The starting design was an antibody Fv directed at a DUF2624 domain-containing protein from Bacillaceae. Residues are numbered sequentially along each chain shown, not by an antibody numbering scheme.

Target: MKLLQNVINHKINTISQGELMKYAGQYQVSLTPAQADSIVKSVKGKNIDIFNDAKRSQLVKELARVIGPSKAKEINGLFLKLMK

Starting design: VH: DVQLQESGPSLVKPSQTLSLTCSVTGDSISSRGVSWIRKFPGNRLEYMGFVAYLGITSYNPSLKSRISITRDTSKNQYYLDLNSVTTEDTATYYCANLDFDYWGQGTLVTVSA VL: DIVLTQSPATLSVTPGNSVSLSCRASQSVGKESHWYQQKSHESPRLLIKYASTLESGIPSRFSGSGSGTDFTLSINSVETEDFGMYFCQQVKGTLLTFGGGTKLEIK

Predicted structure:
């Protein structure tokens, strides 16, 4: 599914805090503004391919350090839903 | 296998909203989403955009102010709304899966006063 | 936008002869190009994906080649059911575009 993957990776690469808060709410993931800001700083502009298992795992480890392991696990769960 | 079929009005007046439905049947591939493509008189194809099963969208920038692509996953239906149509929107409208190996039969929509 | 230019616009051929259809992109799309056939009153039919991979169920007389900006669809020994329109498409990035088409017609 190259088109969908390209679009998702692009949205992550260009994500704003407001967009992240909107998507998180839509998918029932609760984020504070501070958590959203930390996630944006971890992903924006980095061209991360979340459909690559190694690169996704590295990102989730980084998120666990900045927003805690429980919330990072929720974000990884969302990534995995996008891959189904 | 996956089957797609477009439905909706064949005639729409200028300034109105063009609304079409894509009905999808078949295996789990159909759960990934739908693209909309249109073919103008003179055989020019234009990619309009898609919606994925989980709601992620992407639209052709030339249409972004006028287009909305949505879905109802309980009905396995996908919808195209194109606002403020003109005669230049007269085309055959197709829905296709996101890999473009399955297409609907197409539906001709004429925009005329 | 990546513009795809197909040539020729119309190609007349006697069944049994072989032809090549050209698609040129305004910037590199790597191997991210597809080819479609569309006959009168039918929907497009995917023939070739990713420049050279033949879609399941498509006759082996169809083949694709190229990368970057120049792509070719070849039909070895054209059959009467092959007449119709042929379109290239680029699938690089998030905005997809199509070529203007080549009409393959009987000579």
């Amino acid at each position: 599914m190259k088109l969908l993957q390209n679009v998702i990776n692009h949205k992550i690469n260009t994500i704003s805090q407001g967009e992240l808060m909107k998507y998180a709410g839509q998918y029932q993931v609760s984020l504070t503004p501070a958590q959203a800001d930390s996630i944006v700083k971890s992903v924006k502009g980095k061209n991360i391919d979340i459909f690559n298992d190694a690169k996704r795992s590295q990102l989730v480890k980084e998120l666990a350090r900045v927003i805690g392991p429980s919330k990072a696990k929720e974000i990884n769960g969302l990534f995995l839903k996008l891959m189904k | 296998d996956v089957q797609l079929q477009e439905s909706g009005p064949s005639l729409v007046k200028p300034s109105q909203t063009l609304s079409l439905t894509c009905s999808v049947t078949g295996d789990s591939i159909s759960s990934r989403g739908v693209s909309w493509i249109r073919k103008f008189p003179g055989n020019r194809l234009e990619y309009m955009g898609f919606v994925a099963y989980l709601g992620i969208t992407s639209y052709n920038p030339s249409l972004k102010s006028r287009i909305s692509i949505t879905r109802d996953t309980s009905k396995n239906q996908y919808y195209l709304d194109l606002n403020s149509v003109t005669t230049e929107d007269t085309a055959t409208y197709y829905c296709a899966n996101l890999d473009f190996d399955y297409w609907g039969q197409g539906t001709l929509v004429t925009v005329s006063a | 936008d990546i513009v795809l230019t197909q040539s020729p616009a119309t190609l007349s051929v006697t069944p049994g002869n072989s032809v090549s259809l050209s698609c040129r992109a305004s910037q590199s799309v790597g191997k991210e190009s597809h080819w479609y056939q569309q006959k009168s009153h039918e929907s497009p039919r995917l023939l070739i994906k990713y420049a050279s991979t033949l879609e399941s169920g498509i006759p082996s007389r169809f083949s694709g080649s190229g990368s970057g900006t120049d792509f070719t669809l070849s039909i070895n020994s054209v059959e009467t059911e092959d007449f119709g329109m042929y379109f290239c498409q680029q699938v690089k990035g998030t905005l997809l575009t199509f070529g203007g088409g080549t009409k393959l017609e009987i000579k």

The Fv sat against the target's N-terminal helix. Heavy-chain F50 lay across target L3, L4 and V7, with heavy-chain F100 and light-chain L96 also on L3, and heavy-chain A52 and L98 on L4. Heavy-chain R32 and L98 touched target M1. Farther along the helix, heavy-chain S58 met V7, I56 met I8 and K11, and the T57 backbone hydrogen-bonded to K11. From the light chain, E32 formed a salt bridge with target K2, the G93 backbone hydrogen-bonded to N6, and T94 rested against N6, V7 and H10.

All structures and binding outcomes here were predicted from modeled interfaces, not measured. Each trial edited the best design so far, called the parent, and was judged against it.

Trial 1 made the heavy-chain edit S35W, which was expected to reduce affinity. This CDR-H1 serine had only grazed target L3, and the tryptophan variant could not be placed reliably on the target. A light contact need not mean spare room, and the large indole ring may have crowded the residues around L3.

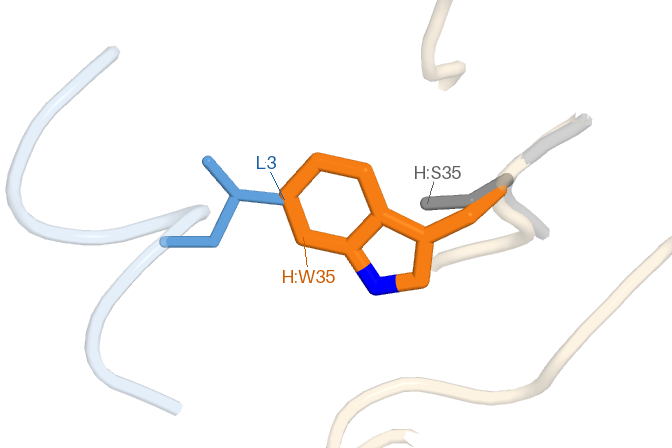
Heavy-chain S35W near target L3, with the variant laid onto the parent's pose and the old side chain in gray, the new one in orange and the target in blue. Here and below, any dashes link polar atoms that lie close in one sampled model; only those that persist from model to model count as bonds in the text.

Trial 2 tried light-chain G93M, and affinity was expected to fall. The CDR-L3 glycine had hydrogen-bonded to target N6 through its backbone, while the variant's binding position was uncertain. Methionine keeps the same backbone atoms, but glycine permits tight approaches and loop shapes that other residues resist, which may have mattered here.

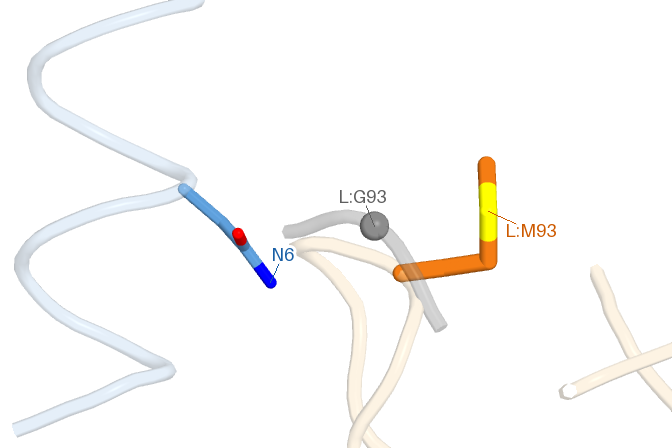
Light-chain G93M beside target N6.

Trial 3 tested light-chain G93H, with a large reduction in affinity expected. Histidine can form hydrogen bonds of its own, but no dependable model showed it replacing the backbone bond to target N6. With both a flexible nonpolar side chain and a polar ring disfavored, the likelier problem was added bulk or a strained loop.

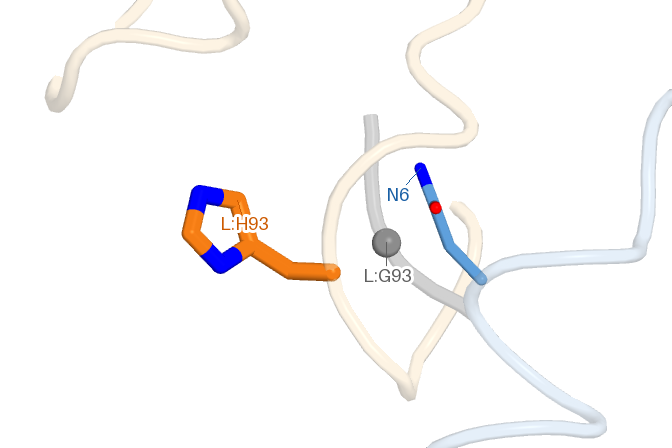
Light-chain G93H beside target N6.

Trial 4 combined heavy-chain R32Y with light-chain E32L and T94L, a set expected to reduce affinity. In the parent, these positions had contacted target M1, paired with K2, and lain against N6, V7 and H10, respectively. The variant had no trustworthy placement. Losing polar groups beside the target's polar residues could have been costly, but no single edit could be blamed.

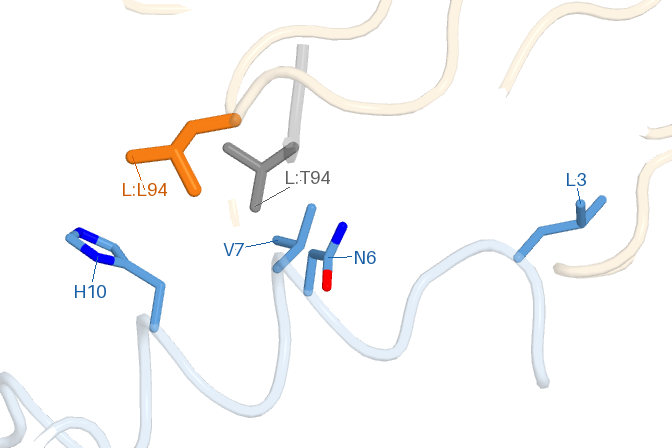
Light-chain T94L with target L3, N6, V7 and H10.

In trial 5, heavy-chain A52L and L98Q together with light-chain G93S were expected to lower affinity. Both heavy-chain residues had leaned on target L4, with L98 also reaching M1, and the glycine had bonded to N6. The new contacts could not be established. Extra bulk near L4, an amide on a hydrophobic surface and loss of the glycine were all possible causes.

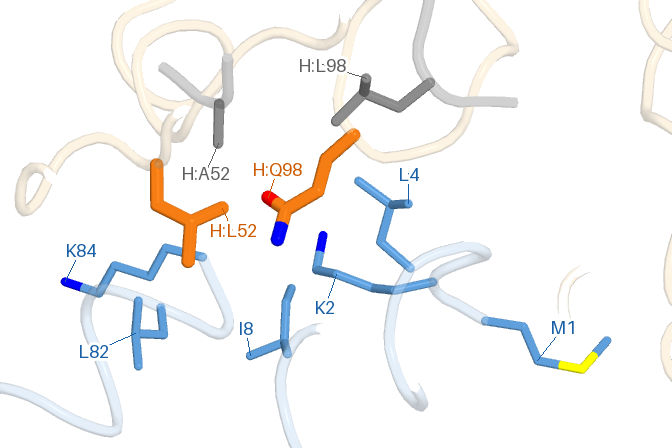
Heavy-chain L98Q and A52L with target M1, K2, L4, I8, L82 and K84.

Trial 6 brought together heavy-chain S35G and I56K and light-chain G93L, and affinity was expected to drop sharply. The original residues had lain near target L3, against I8 and K11, and at N6, respectively, but the variant's arrangement remained unresolved. A lysine next to target K11 might be repelled, although this trial could not separate that effect from the others, including another replacement of G93.

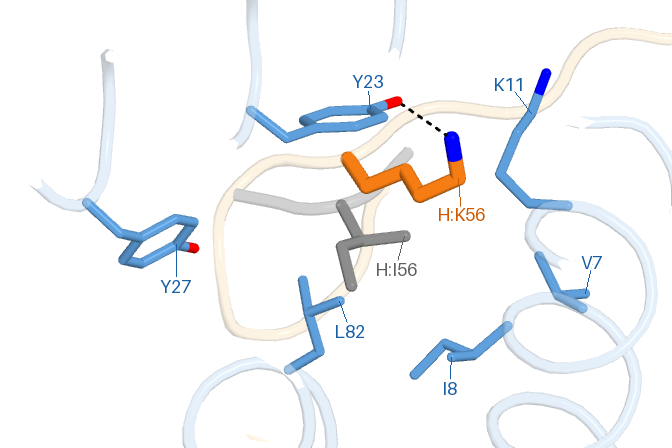
Heavy-chain I56K with target V7, I8, K11, Y23, Y27 and L82.

Trial 7 made light-chain E32M on its own, and a loss of affinity was expected. The CDR-L1 glutamate had formed the salt bridge to target K2, which neutral methionine cannot make, and the variant lacked a reliable binding position. This suggested that the charge pair helped hold the starting design. The starting design was still the parent, with no edits carried forward.

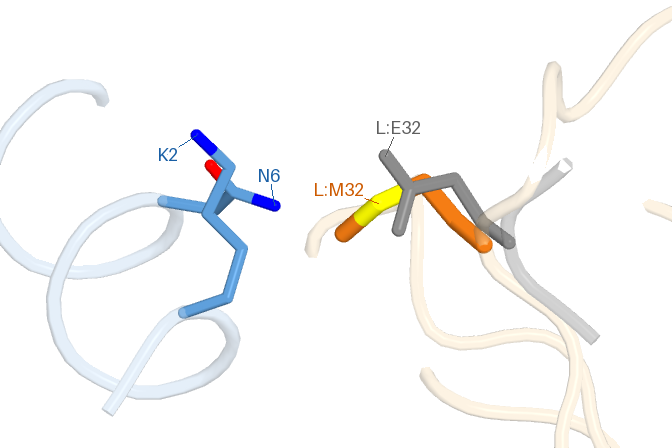
Light-chain E32M near target K2 and N6.

Trial 8 introduced heavy-chain F50L, which was expected to enhance affinity. The CDR-H2 phenylalanine had covered target L3, L4 and V7, whereas leucine touched only L3 and V7. Heavy-chain R32 and L98 let go of M1, and heavy-chain A52 left L4. In exchange, light-chain V91 reached L3 and heavy-chain Y53 reached L82, near the target's C-terminus. A smaller hydrophobic side chain may have let the helix settle into a better position, even at the cost of some contacts. This variant became the parent.

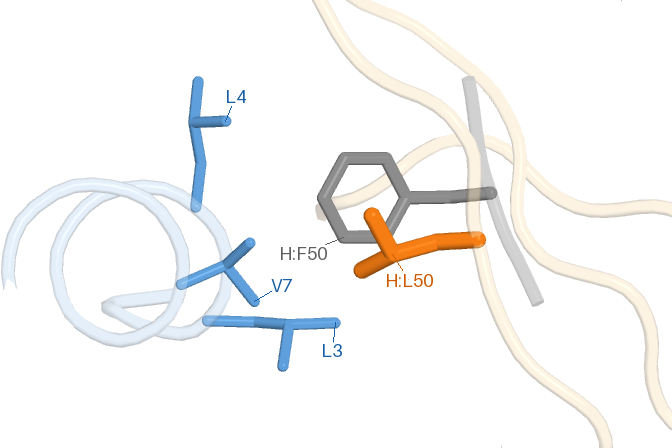
Heavy-chain F50L against target L3, L4 and V7.

In trial 9, light-chain Y50W was expected to reduce affinity. The CDR-L2 tyrosine had rested on target M1 and hydrogen-bonded to the backbone of M1 and K2. Tryptophan simply lay against K2, and light-chain V91 lost its contact with L3. The variant gained a salt bridge from light-chain E32 to K2, absent in this parent's model, and a bond from the V91 backbone to N6, but these apparently did not compensate. The larger ring probably suited the target's N-terminus less well, and the edit was dropped.

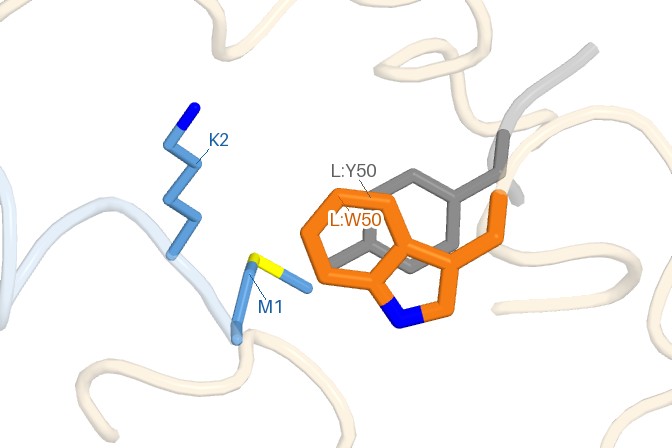
Light-chain Y50W beside target M1 and K2.

Trial 10 made heavy-chain I56L, and affinity was expected to stay about the same. In the parent, this CDR-H2 isoleucine touched target K11 and Y23, while leucine touched I8 and K11. The two isomers seemed to trade one nonpolar contact for another while both stayed against the lysine. The parent kept isoleucine.

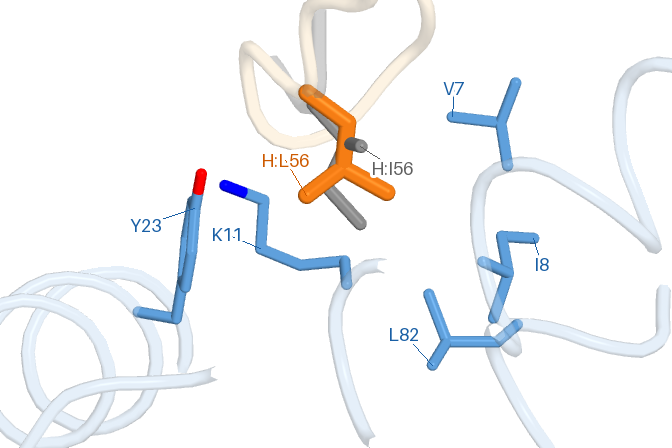
Heavy-chain I56L with target V7, I8, K11, Y23 and L82.

Trial 11 tested heavy-chain L54I, with little change in affinity expected. The CDR-H2 leucine had contacted target Y27 and L82. Isoleucine retained only L82, and the neighboring heavy-chain Y53 lost its own contact with that residue. Those particular nonpolar contacts apparently contributed little, and the edit was not kept.

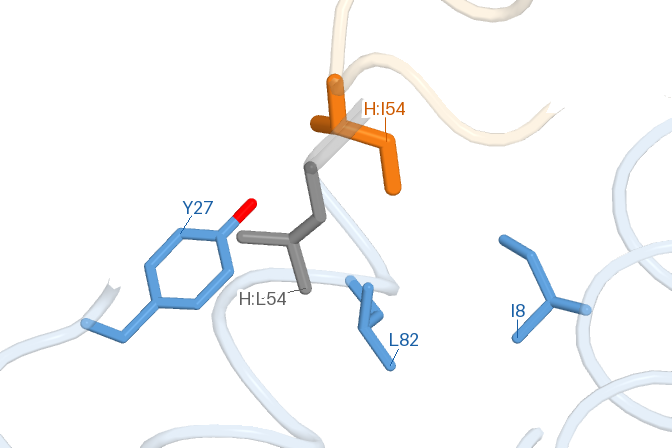
Heavy-chain L54I near target I8, Y27 and L82.

For trial 12, heavy-chain D99N was expected to leave affinity essentially unchanged. Aspartate and asparagine at this CDR-H3 position both hydrogen-bonded to the backbone of target M1. Their shapes are similar, so the result suggested that the negative charge was not needed for this contact. Aspartate stayed in the parent.

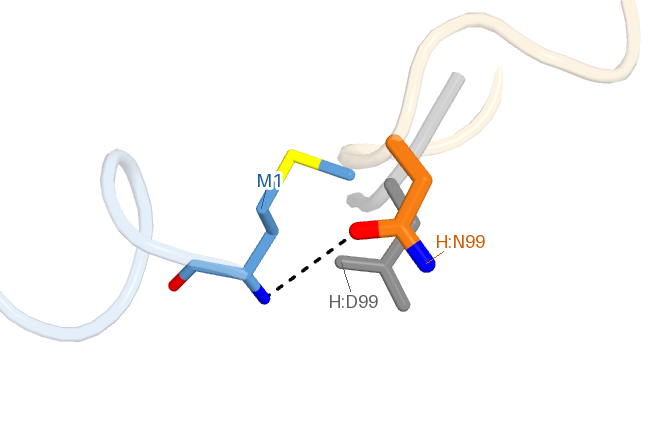
Heavy-chain D99N beside target M1.

Trial 13 tried light-chain L96M, which was expected to make little difference to affinity. The CDR-L3 leucine had pressed against target L3, and methionine only brushed it. Meanwhile, the heavy-chain framework residue Y47 came into contact with L3, and light-chain E32 paired with K2. These gains may have offset the looser fit, and the parent was retained.

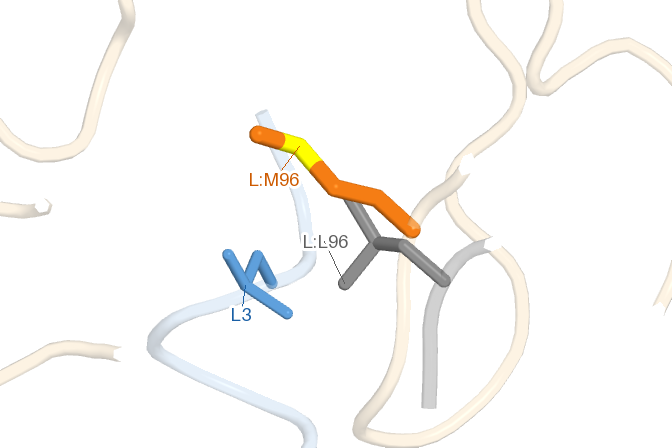
Light-chain L96M near target L3.

Trial 14 combined heavy-chain S58N and L98G with light-chain L96V, and together they were expected to enhance affinity. Asparagine kept the serine's contact with target V7, and valine kept the leucine's contact with L3. At heavy-chain position 98 in CDR-H3, the contact with L4 gave way to a faint approach to L3 and L4. Heavy-chain D99 also lost its hydrogen bond to M1. The contacts did not explain the gain. Smaller side chains might have eased the fit around the helix, but no edit was isolated, and all three passed into the new parent.

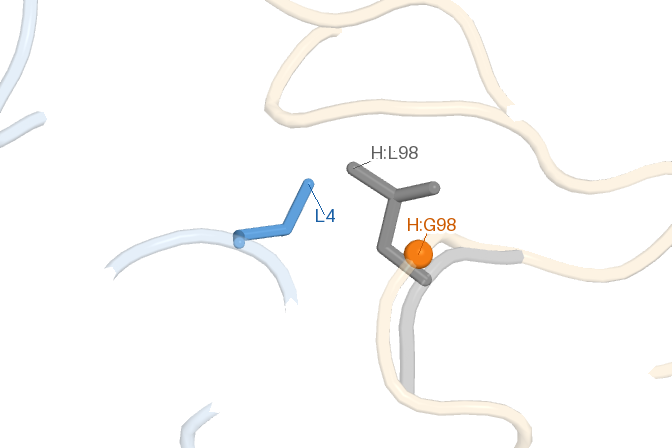
Heavy-chain L98G near target L4.

In trial 15, heavy-chain Y53F was expected to have almost no effect on affinity. Tyrosine and phenylalanine at this CDR-H2 position both lay against target Y27, K81 and L82. The ring therefore seemed to supply the contact, with little help from the hydroxyl. The parent kept tyrosine.

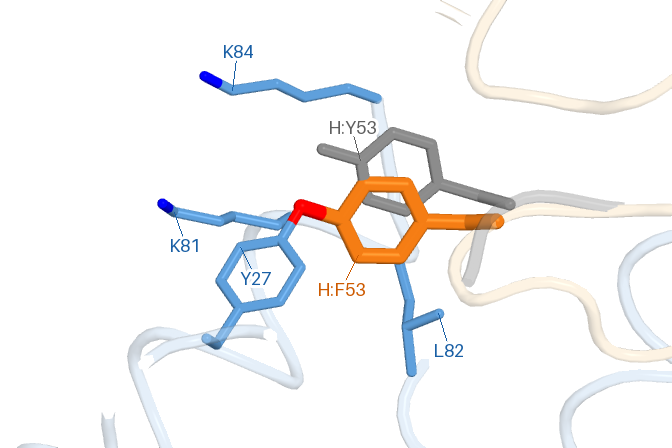
Heavy-chain Y53F with target Y27, K81, L82 and K84.

Trial 16 made heavy-chain L54I and G98L along with light-chain Y50Q, and expected affinity remained about level. Isoleucine kept target Y27 and L82 but lost Y23, and heavy-chain Y53 moved off K81 and L82. The restored leucine regained L4, while glutamine only skimmed M1 and lacked the tyrosine's hydrogen bonds. Opposing effects may have canceled, but the result cautioned against treating either heavy-chain G98 or light-chain Y50 as indispensable. None of these edits was carried forward.

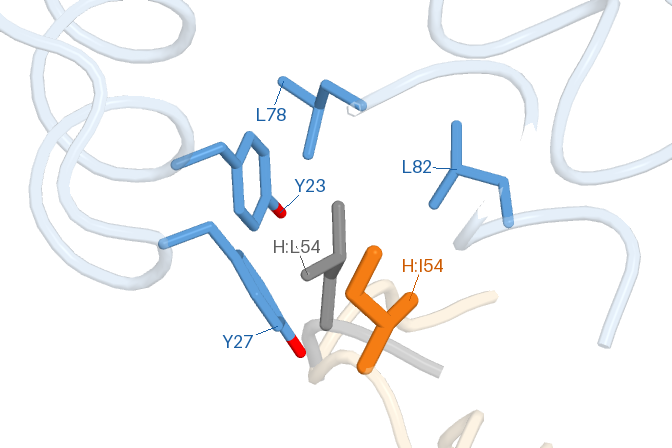
Heavy-chain L54I with target Y23, Y27, L78 and L82.

Trial 17 made heavy-chain L54S, which was expected to enhance affinity greatly. Leucine had made nonpolar contacts with target Y23, Y27 and L82. Serine stayed against L82 and hydrogen-bonded to that residue's backbone through its hydroxyl, while its own backbone bonded to Y27 and to the backbone of K84. Heavy-chain Y53 shifted from K81 and L82 onto K84, and heavy-chain I56 gained I8 and L82. The small polar side chain probably let CDR-H2 move close enough to satisfy exposed backbone groups at the end of the target's C-terminal helix. That would also explain why isoleucine, as bulky and nonpolar as leucine, had brought no benefit. The edit was kept.

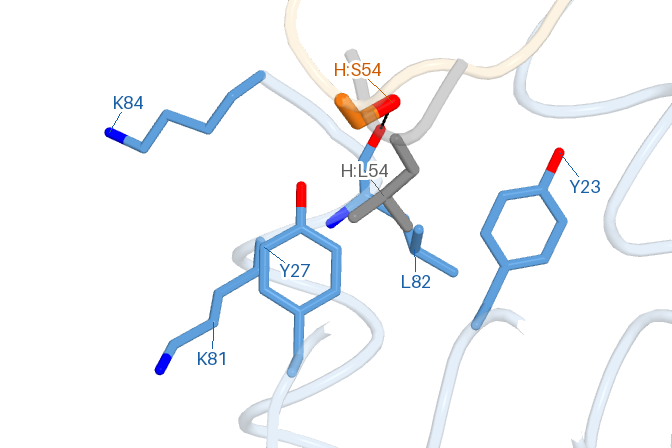
Heavy-chain L54S with target Y23, Y27, K81, L82 and K84.

That variant was the best design overall, with a confidently modeled interface and a predicted affinity far above the starting design's. It carried heavy-chain F50L, L54S, S58N and L98G, and light-chain L96V.

Final design: VH: DVQLQESGPSLVKPSQTLSLTCSVTGDSISSRGVSWIRKFPGNRLEYMGLVAYSGITNYNPSLKSRISITRDTSKNQYYLDLNSVTTEDTATYYCANGDFDYWGQGTLVTVSA VL: DIVLTQSPATLSVTPGNSVSLSCRASQSVGKESHWYQQKSHESPRLLIKYASTLESGIPSRFSGSGSGTDFTLSINSVETEDFGMYFCQQVKGTLVTFGGGTKLEIK

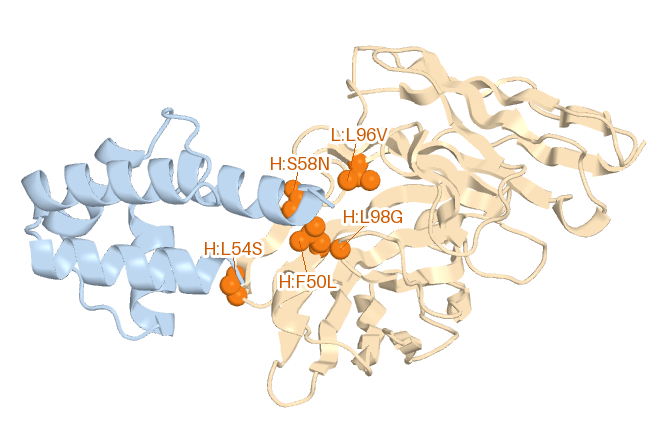
The whole final complex, with the target in pale blue, the binder in pale orange and the side chains that differ from the start as orange spheres.

For this target, the predictions favored a binder that cradled the N-terminal helix and also reached the C-terminus. Target L3 and V7 formed the hydrophobic center. Heavy-chain position 50 covered both and did better with leucine than phenylalanine, while heavy-chain Y47 and F100 and light-chain V91 and V96 surrounded L3. Heavy-chain N58 and light-chain T94 flanked V7, and a branched hydrophobic residue at heavy-chain position 56 suited the surface around target I8 and K11. The clearest gain came from a small hydrogen-bonding residue, serine, at heavy-chain position 54, facing target Y27, L82 and K84, with either aromatic ring tested at position 53 acceptable before that edit.

At the edges, the predictions favored glycine at light-chain position 93 beside target N6, and tyrosine over tryptophan at light-chain position 50 beside M1. They also favored glutamate over methionine at light-chain position 32, although its salt bridge to K2 was absent from the final model. The things to avoid were large side chains at heavy-chain position 35 or light-chain position 93, and nonpolar bulk at heavy-chain position 54, where a close approach and backbone hydrogen bonds were predicted to serve much better.